# Tuning a minibinder against a tick lipocalin

Our target is a lipocalin from Rhipicephalinae ticks: MDSDNDTIFECLTSNRTHIDYETKKATFVWTVGGTRNVPKQEVPFFVSPGSTPGTMDMLIGDDPDVKEGIFYYFGQDCIVMDLEYRGHLCILWTARYLMHHVPPECIDQFVDTCGVDVDPRRRDLCPDD

Our starting design is a 66-residue minibinder: MLVRIYFEGDFIVLETTDEETGKVSRYSKNFDPDFVALVRRRSKPPSEEARAKALERLASLKPVRQ

Backbone model:
């Protein structure tokens, strides 16, 4: 089942909708679902500087629990992070313009960090470009 | 080494502070409003060892180009 269950969200996108310059916080709206018969949802993520090193604090939707985004890789072209949201998610974020040409280093970091055992090369992260 | 991540204008910033010298280094990139993701679901939260290694990697500011 490795090839068909390695991902929860095949196309997860994030749009920044607000920045608070004084507090250095930002609001992102994640678009989740909309594939494999899952209805598309937009979920606000209220992101703040983290209370511990190498993290950011997140309030998700109307859930009052602060979730910790743990950063594993902060590269020029991608970020690898961990977040508790509907499970323990290990996430490779890339800029949208790179979704068809994800740099090999980004793939290597994702595989190494998240324990992926399928070949993730050159797969479309979001088929609707 | 202290590692902080925050937003400044249109940039996401990774800031490191050398605790012995007090020197601050900043690595920032324009945070394109559109990101796409590939997600692997884990059965367990990250280990303390994994968190520690991640922090050490971030503190090194180790961009690798192919």
């Amino acid at each position: 089942m490795d090839s068909d269950n390695d991902t929860i969200f095949e196309c997860l996108t994030s749009n920044r909708t607000h920045i608070d310059y004084e507090t250095k916080k930002a609001t992102f709206v994640w678009t989740v679902g909309g594939t494999r018969n899952v209805p598309k949802q937009e979920v606000p993520f209220f992101v703040s500087p983290g209370s511990t090193p190498g993290t950011m604090d997140m309030l998700i939707g109307d859930d009052p629990d602060v979730k910790e985004g743990i950063f594993y890789y902060f590269g020029q072209d991608c970020i690898v992070m961990d977040l508790e949201y509907r499970g323990h998610l290990c996430i490779l974020w890339t800029a949208r313009y790179l979704m068809h040409h994800v740099p090999p280093e980004c793939i290597d970091q994702f595989v190494d960090t998240c324990g992926v055992d399928v070949d993730p090369r050159r797969r479309d992260l979001c088929p609707d470009d | 080494m202290l590692v902080r991540i925050y937003f400044e204008g249109d940039f996401i910033v990774l800031e490191t502070t050398d605790e012995e010298t007090g020197k601050v280094s900043r690595y920032s990139k324009n945070f394109d409003p559109d990101f796409v993701a590939l997600v692997r679901r884990r059965s367990k939260p990250p280990s303390e060892e994994a968190r520690a290694k991640a922090l050490e990697r971030l503190a090194s500011l180790k961009p690798v180009r192919q």

Let's look at the site. The binder's fourth strand hydrogen-bonds to the target's backbone between two strands, around target Leu12 and Leu92. Its first three strands meet target Phe28, Met56, Phe71 and Phe74, and its helix lies by target Tyr72. Every structure and outcome I describe is computed from a predicted interface, not measured. Each trial builds on the current lead, initially the starting design.

## 1. I5G, F35I, R40I

I'd call I5G with F35I and R40I a heavy loser for predicted binding. Binder Ile5 normally rests against target Met56 and Phe71, Phe35 against target Trp93, and Arg40 against target Phe110. The variant cannot be placed reliably. Glycine may leave a hole and loosen the first strand, but that is an inference.

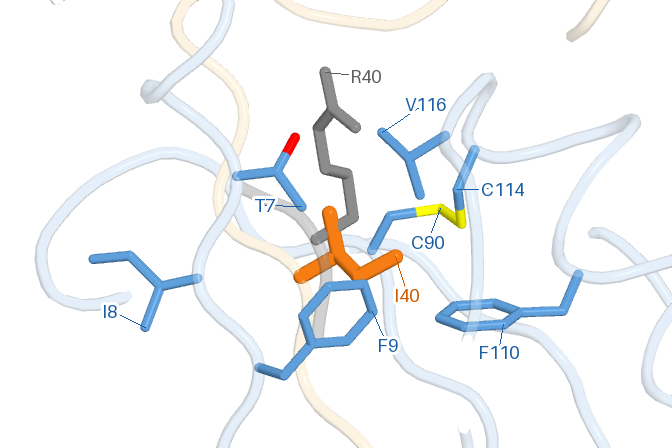
Binder R40I, old side chain gray and new orange, with target Cys90, Phe110 and Cys114 in blue. These views use one predicted model apiece and draw its polar contacts as dashes; a bond that most other predictions lack is treated as absent in the text.

## 2. I12L, R57N

Once I12L and R57N are made, the predicted interaction is preserved at about the current lead's level. In the binder's second strand, Leu12 keeps target Phe74 and reaches Met56. In its helix, the shorter Asn57 gives up a hydrogen bond to target Gln109. We keep the starting design.

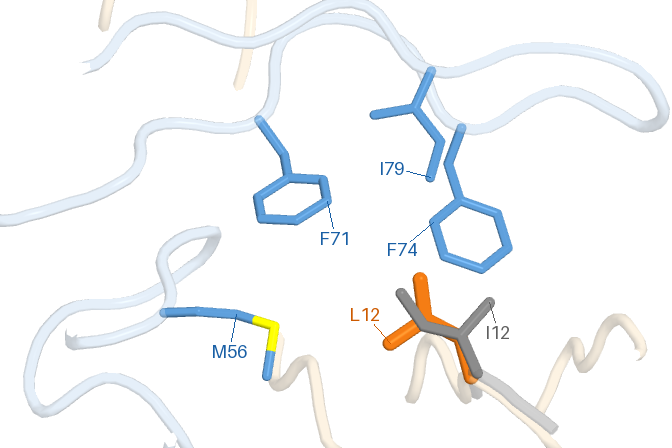
Binder I12L among target Met56, Phe71, Phe74 and Ile79.

## 3. F31L, P33D, R40S

The F31L, P33D, R40S variant is predicted to bind about as strongly as the current lead. Binder loop residues Leu31 and Asp33 both hydrogen-bond to target Arg16, and the aspartate adds a salt bridge. Binder Ser40 loses target Cys114 but keeps its backbone bond to Cys90. With no net gain, nothing carries forward.

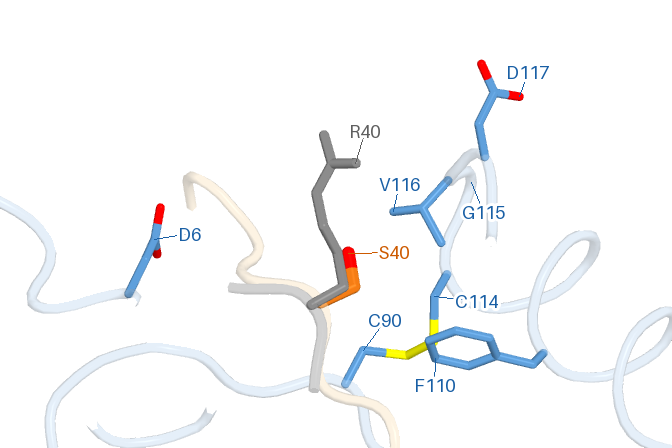
Binder R40S near target Cys90, Phe110, Cys114 and Val116.

## 4. A54H, L58Q, V64L

Carrying A54H, L58Q and V64L, the binder is severely impaired in predicted binding. Its helix originally sets Ala54 against target Tyr72 and Leu58 against target Phe71 and Tyr73, while binder Val64 has no steady partner. No dependable complex emerges; perhaps this aromatic patch resists the added bulk or polarity.

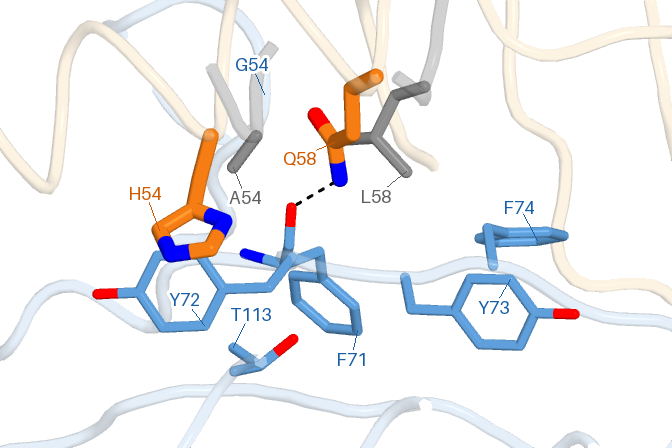
Binder L58Q and A54H with target Phe71, Tyr72 and Tyr73.

## 5. G9R, L14F, R40A

Next we evaluate G9R, L14F and R40A, which together hurt predicted binding. Binder Arg9, in a loop, gains a backbone hydrogen bond to target Arg16, and binder Phe14 still meets target Phe74. However, binder Ala40 loses target Cys114, and packing thins at target Gly54, Phe71 and Ile79. Those scattered losses may outweigh the new bond.

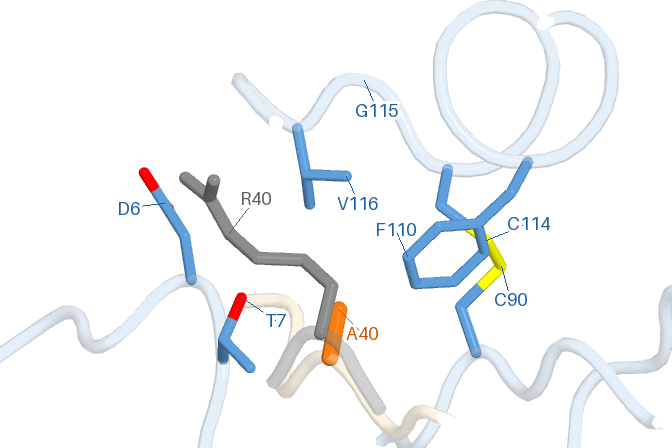
Binder R40A beside target Cys90, Phe110 and Cys114.

## 6. F7I, D10E, F35I

I'd call F7I with D10E and F35I neutral for predicted binding. The binder's smaller Ile7 loses target Phe28 and Val47, its Glu10 drops the salt bridge to target Arg16, and its Ile35 stays against target Trp93. Gains elsewhere, including binder Ile12 reaching target Phe71, may compensate. The current lead stands.

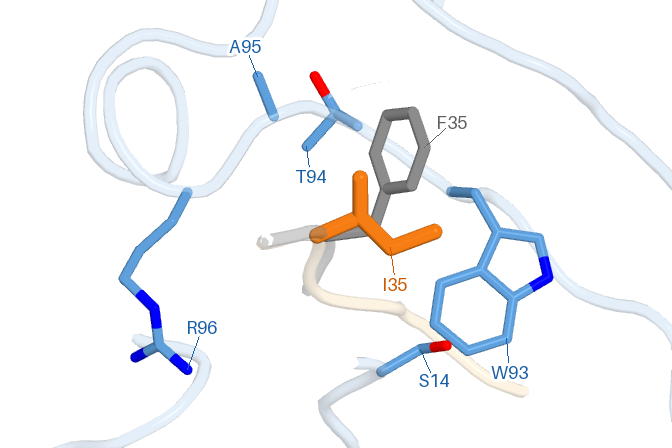
Binder F35I with target Ser14, Trp93 and Thr94.

## 7. R40L, A54L, L58I

Once R40L, A54L and L58I are made, the predicted interaction is badly undermined. There is no trustworthy placement from which to read new contacts. As in trial 4, both helix residues facing target Phe71 to Tyr73 change. These replacements are hydrophobic, so I suspect shape matters there, though R40L could contribute.

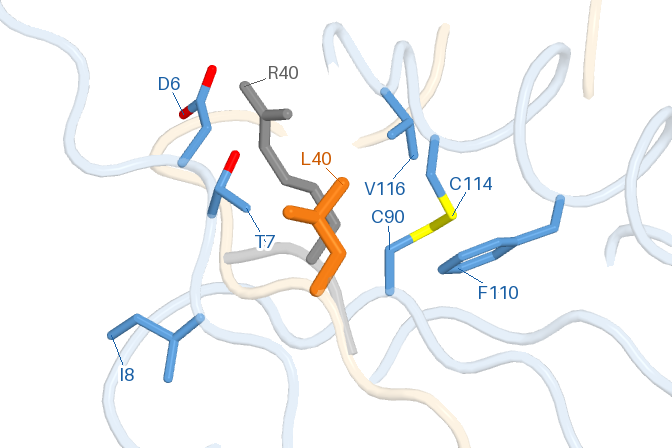
Binder R40L near target Cys90, Phe110 and Val116.

## 8. I5Y, A37V, K44L

The I5Y, A37V, K44L variant is expected to bind less strongly. Binder Tyr5 keeps isoleucine's partners, and Leu44 stays peripheral. Binder Val37, though, bonds to the backbone of target Leu92, where alanine paired with target Leu12. That suggests the fourth strand has shifted, although we can't pin this on valine.

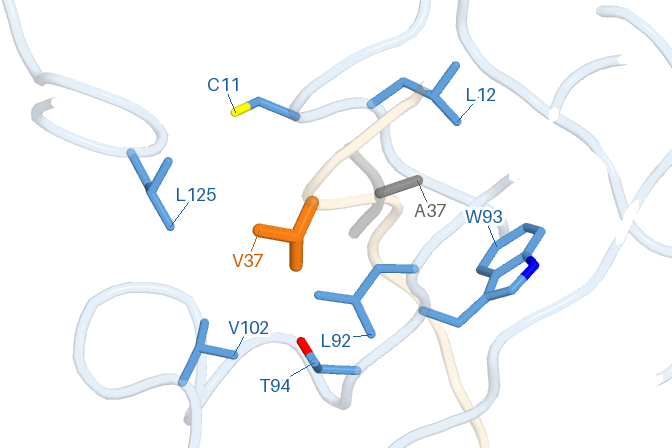
Binder A37V with target Leu12, Leu92, Thr94 and Val102.

## 9. D10E, A37I, K44E

Carrying D10E, A37I and K44E, the binder is essentially unchanged in predicted binding. Its Ile37 keeps the backbone bond to target Leu12 and adds contact with Trp30 and Ile91, so a branched side chain can fit here. Binder Glu10 again lacks the salt bridge, and Glu44 only grazes target His88. We adopt none of them.

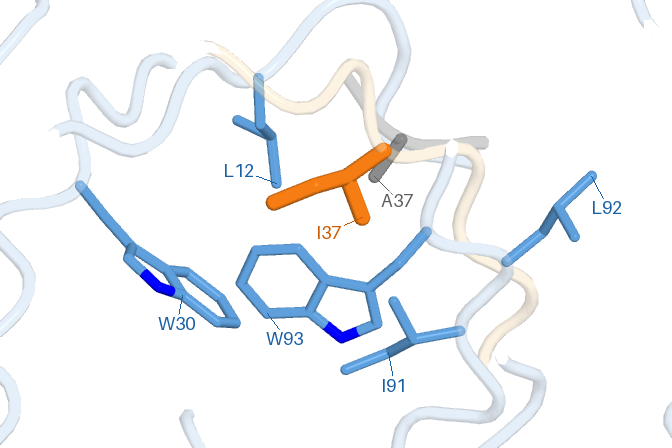
Binder A37I among target Leu12, Trp30, Ile91 and Trp93.

## 10. Y27F, P33G, K44A

Now we evaluate Y27F, P33G and K44A, which together help predicted binding. In the binder's third strand, Phe27 keeps target Phe74 and trades tyrosine's hydrogen bond to target Gln76 for contact with Gly75. Binder loop positions 33 and 44 hardly engage the target, before or after. The contacts don't clearly explain the gain, but this becomes the current lead.

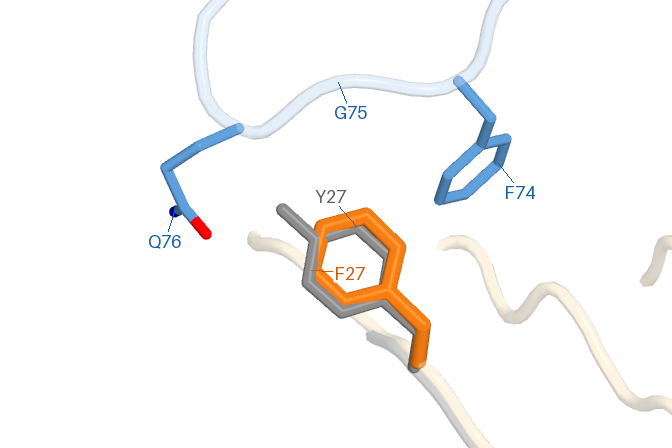
Binder Y27F beside target Phe74, Gly75 and Gln76.

## 11. I5W, D32W, L38Y

I'd call I5W with D32W and L38Y a major loser for predicted binding. Each larger side chain finds more to touch: Trp5 reaches target Val47 and Pro49, Trp32 leans on target Arg16, and Tyr38 hydrogen-bonds to target Met99. Yet binder Tyr6 loses target Lys24 and Pro49, and binder Phe7 loses its backbone bond to Lys24. Trp5 may be displacing its neighbors.

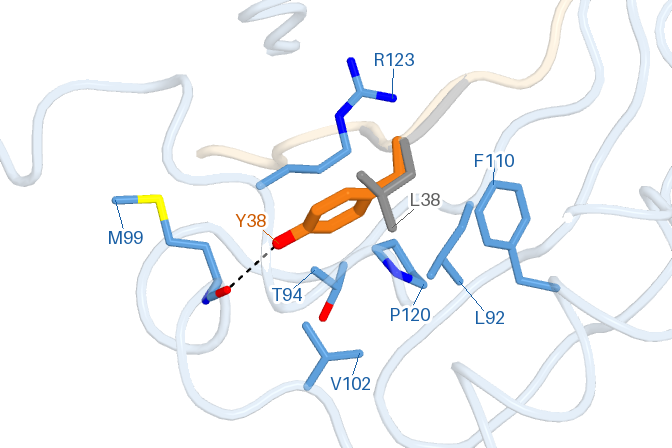
Binder L38Y with target Leu92, Met99, Val102 and Phe110.

## 12. F31V, F35Q, R40S

Once F31V, F35Q and R40S are made, the predicted interaction is strengthened, giving us a new current lead. All three touch less of the target. Binder Val31 keeps target Phe28, while Gln35 and Ser40 keep their backbone bonds to target Ser14 and Cys90. Binder Ile12 now reaches target Phe71 and Ile79, so trimming bulk may let the sheet settle.

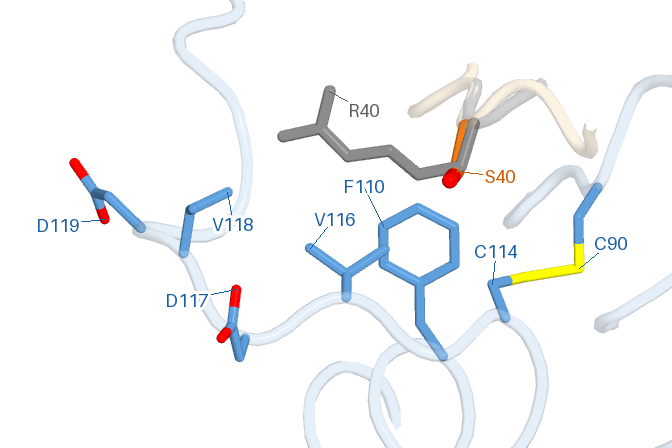
Binder R40S near target Cys90, Phe110 and Cys114.

## 13. D34E, A50E

The D34E, A50E variant is predicted to bind more strongly. Glutamate is one carbon longer than aspartate, and the binder's loop residue Glu34 adds a salt bridge to target Arg96 and a hydrogen bond to Asn15. Binder Glu50, in the helix, merely brushes target Tyr72. The loop contacts offer a plausible explanation, but neither mutation is tested alone. Both join the current lead.

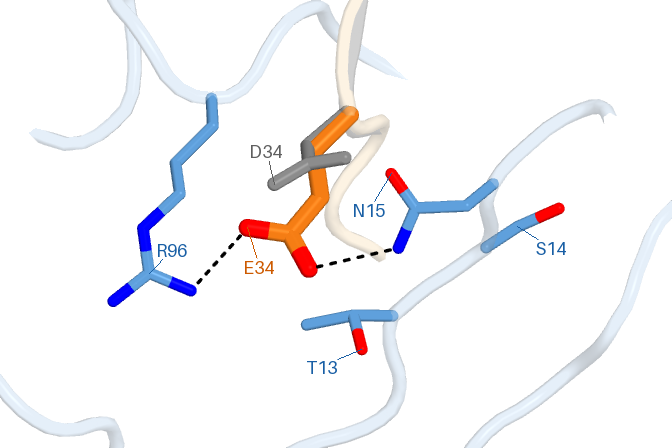
Binder D34E with target Thr13, Asn15 and Arg96.

## 14. F27L, K29Y, V36L

Carrying F27L, K29Y and V36L, the binder is about level with the current lead in predicted binding. Its Leu27 largely lets go of target Phe74, its Tyr29 gains a hydrogen bond to target Ala95, and its Leu36 keeps the backbone bond to target Thr94 while losing Thr13. These changes may cancel, and we leave them behind.

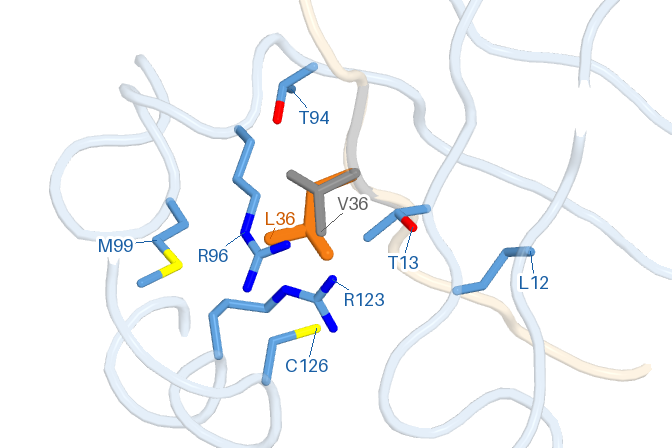
Binder V36L among target Thr13, Thr94, Arg96 and Met99.

## 15. V31L, Q35F, A44S

Here we evaluate V31L, Q35F and A44S, which together hurt predicted binding. Binder Phe35 regains target Thr94 and Ala95, while binder Leu31 and Ser44 change little in their contacts. Elsewhere, binder Phe7 loses target Ile19, and binder Gly9 loses its bond to target Arg16. Restoring bulk may disturb the fit reached in trial 12.

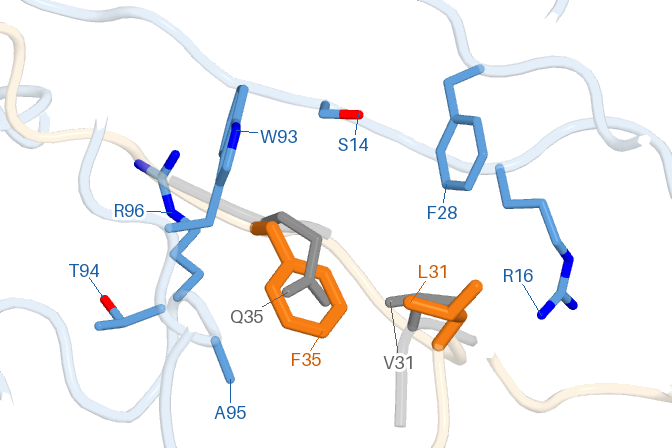
Binder Q35F and V31L with target Arg16, Phe28 and Trp93.

## 16. D32L, R57A, L58Y

I'd call D32L with R57A and L58Y a loser for predicted binding, by a wide margin. Binder Leu32 cannot keep the salt bridge to target Arg16, and Ala57 forfeits hydrogen bonds to target Gln109 and Thr113. Binder Tyr58 bonds to the backbone of target Phe71 but loses leucine's packing against the aromatic patch. Any of these losses could contribute.

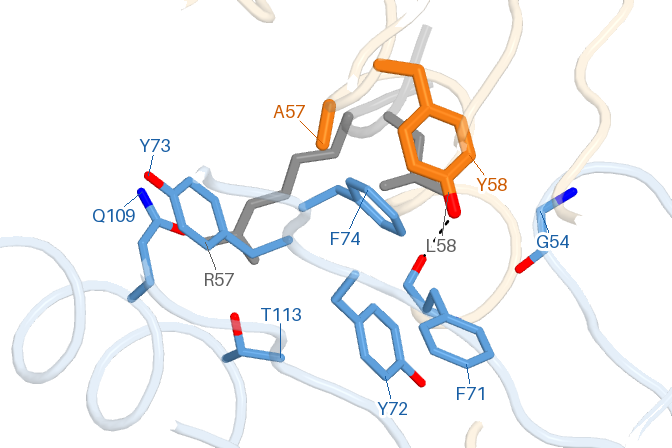
Binder L58Y and R57A near target Phe71, Tyr73, Gln109 and Thr113.

## 17. I12A, S28L, L38Y

Once I12A, S28L and L38Y are made, the predicted interaction is roughly preserved, and the current lead stays. Binder Ala12 loses target Phe71 and Ile79, which cautions us against crediting those contacts in trial 12. Binder Leu28 remains marginal. Binder Tyr38 again bonds to target Met99, suggesting that it does not alone explain trial 11.

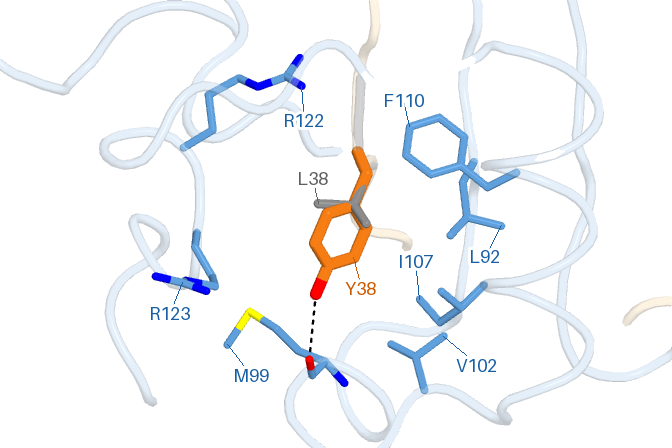
Binder L38Y beside target Leu92, Met99 and Phe110.

## What this target wants

The best design comes from trial 13 and is predicted to bind far better than the start. It carries Y27F, F31V, P33G, D34E, F35Q, R40S, K44A and A50E.

Here is its sequence: MLVRIYFEGDFIVLETTDEETGKVSRFSKNVDGEQVALVSRRSAPPSEEERAKALERLASLKPVRQ

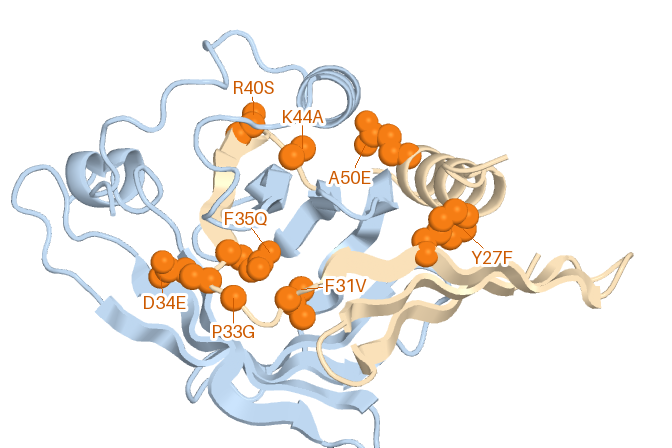
The whole final complex, target pale blue and binder pale orange, with side chains that differ from the start as orange spheres.

The predictions favor a binder whose residues 34 to 42 pair with the target's backbone. Large side chains are not needed throughout: Gln35 and Ser40, with Val31 nearby, do well together. They also favor acidic loop residues facing target arginines, with Glu34 at Arg96, and Asp10 and Asp32 at Arg16. Binder Arg42 and Arg51 likewise meet target Asp82 and Glu68, though neither is varied.

Around target Met56 and Phe71 to Phe74, the predictions favor closely fitting hydrophobic residues, especially binder Ile5, Ala54 and Leu58. Every trial altering one of these fares worse, although always alongside other mutations, whereas binder positions 7 and 12 look more forgiving. So the predictions argue against glycine or a large aromatic at position 5, against reshaping that helix face, and against adding bulk merely to gain contacts.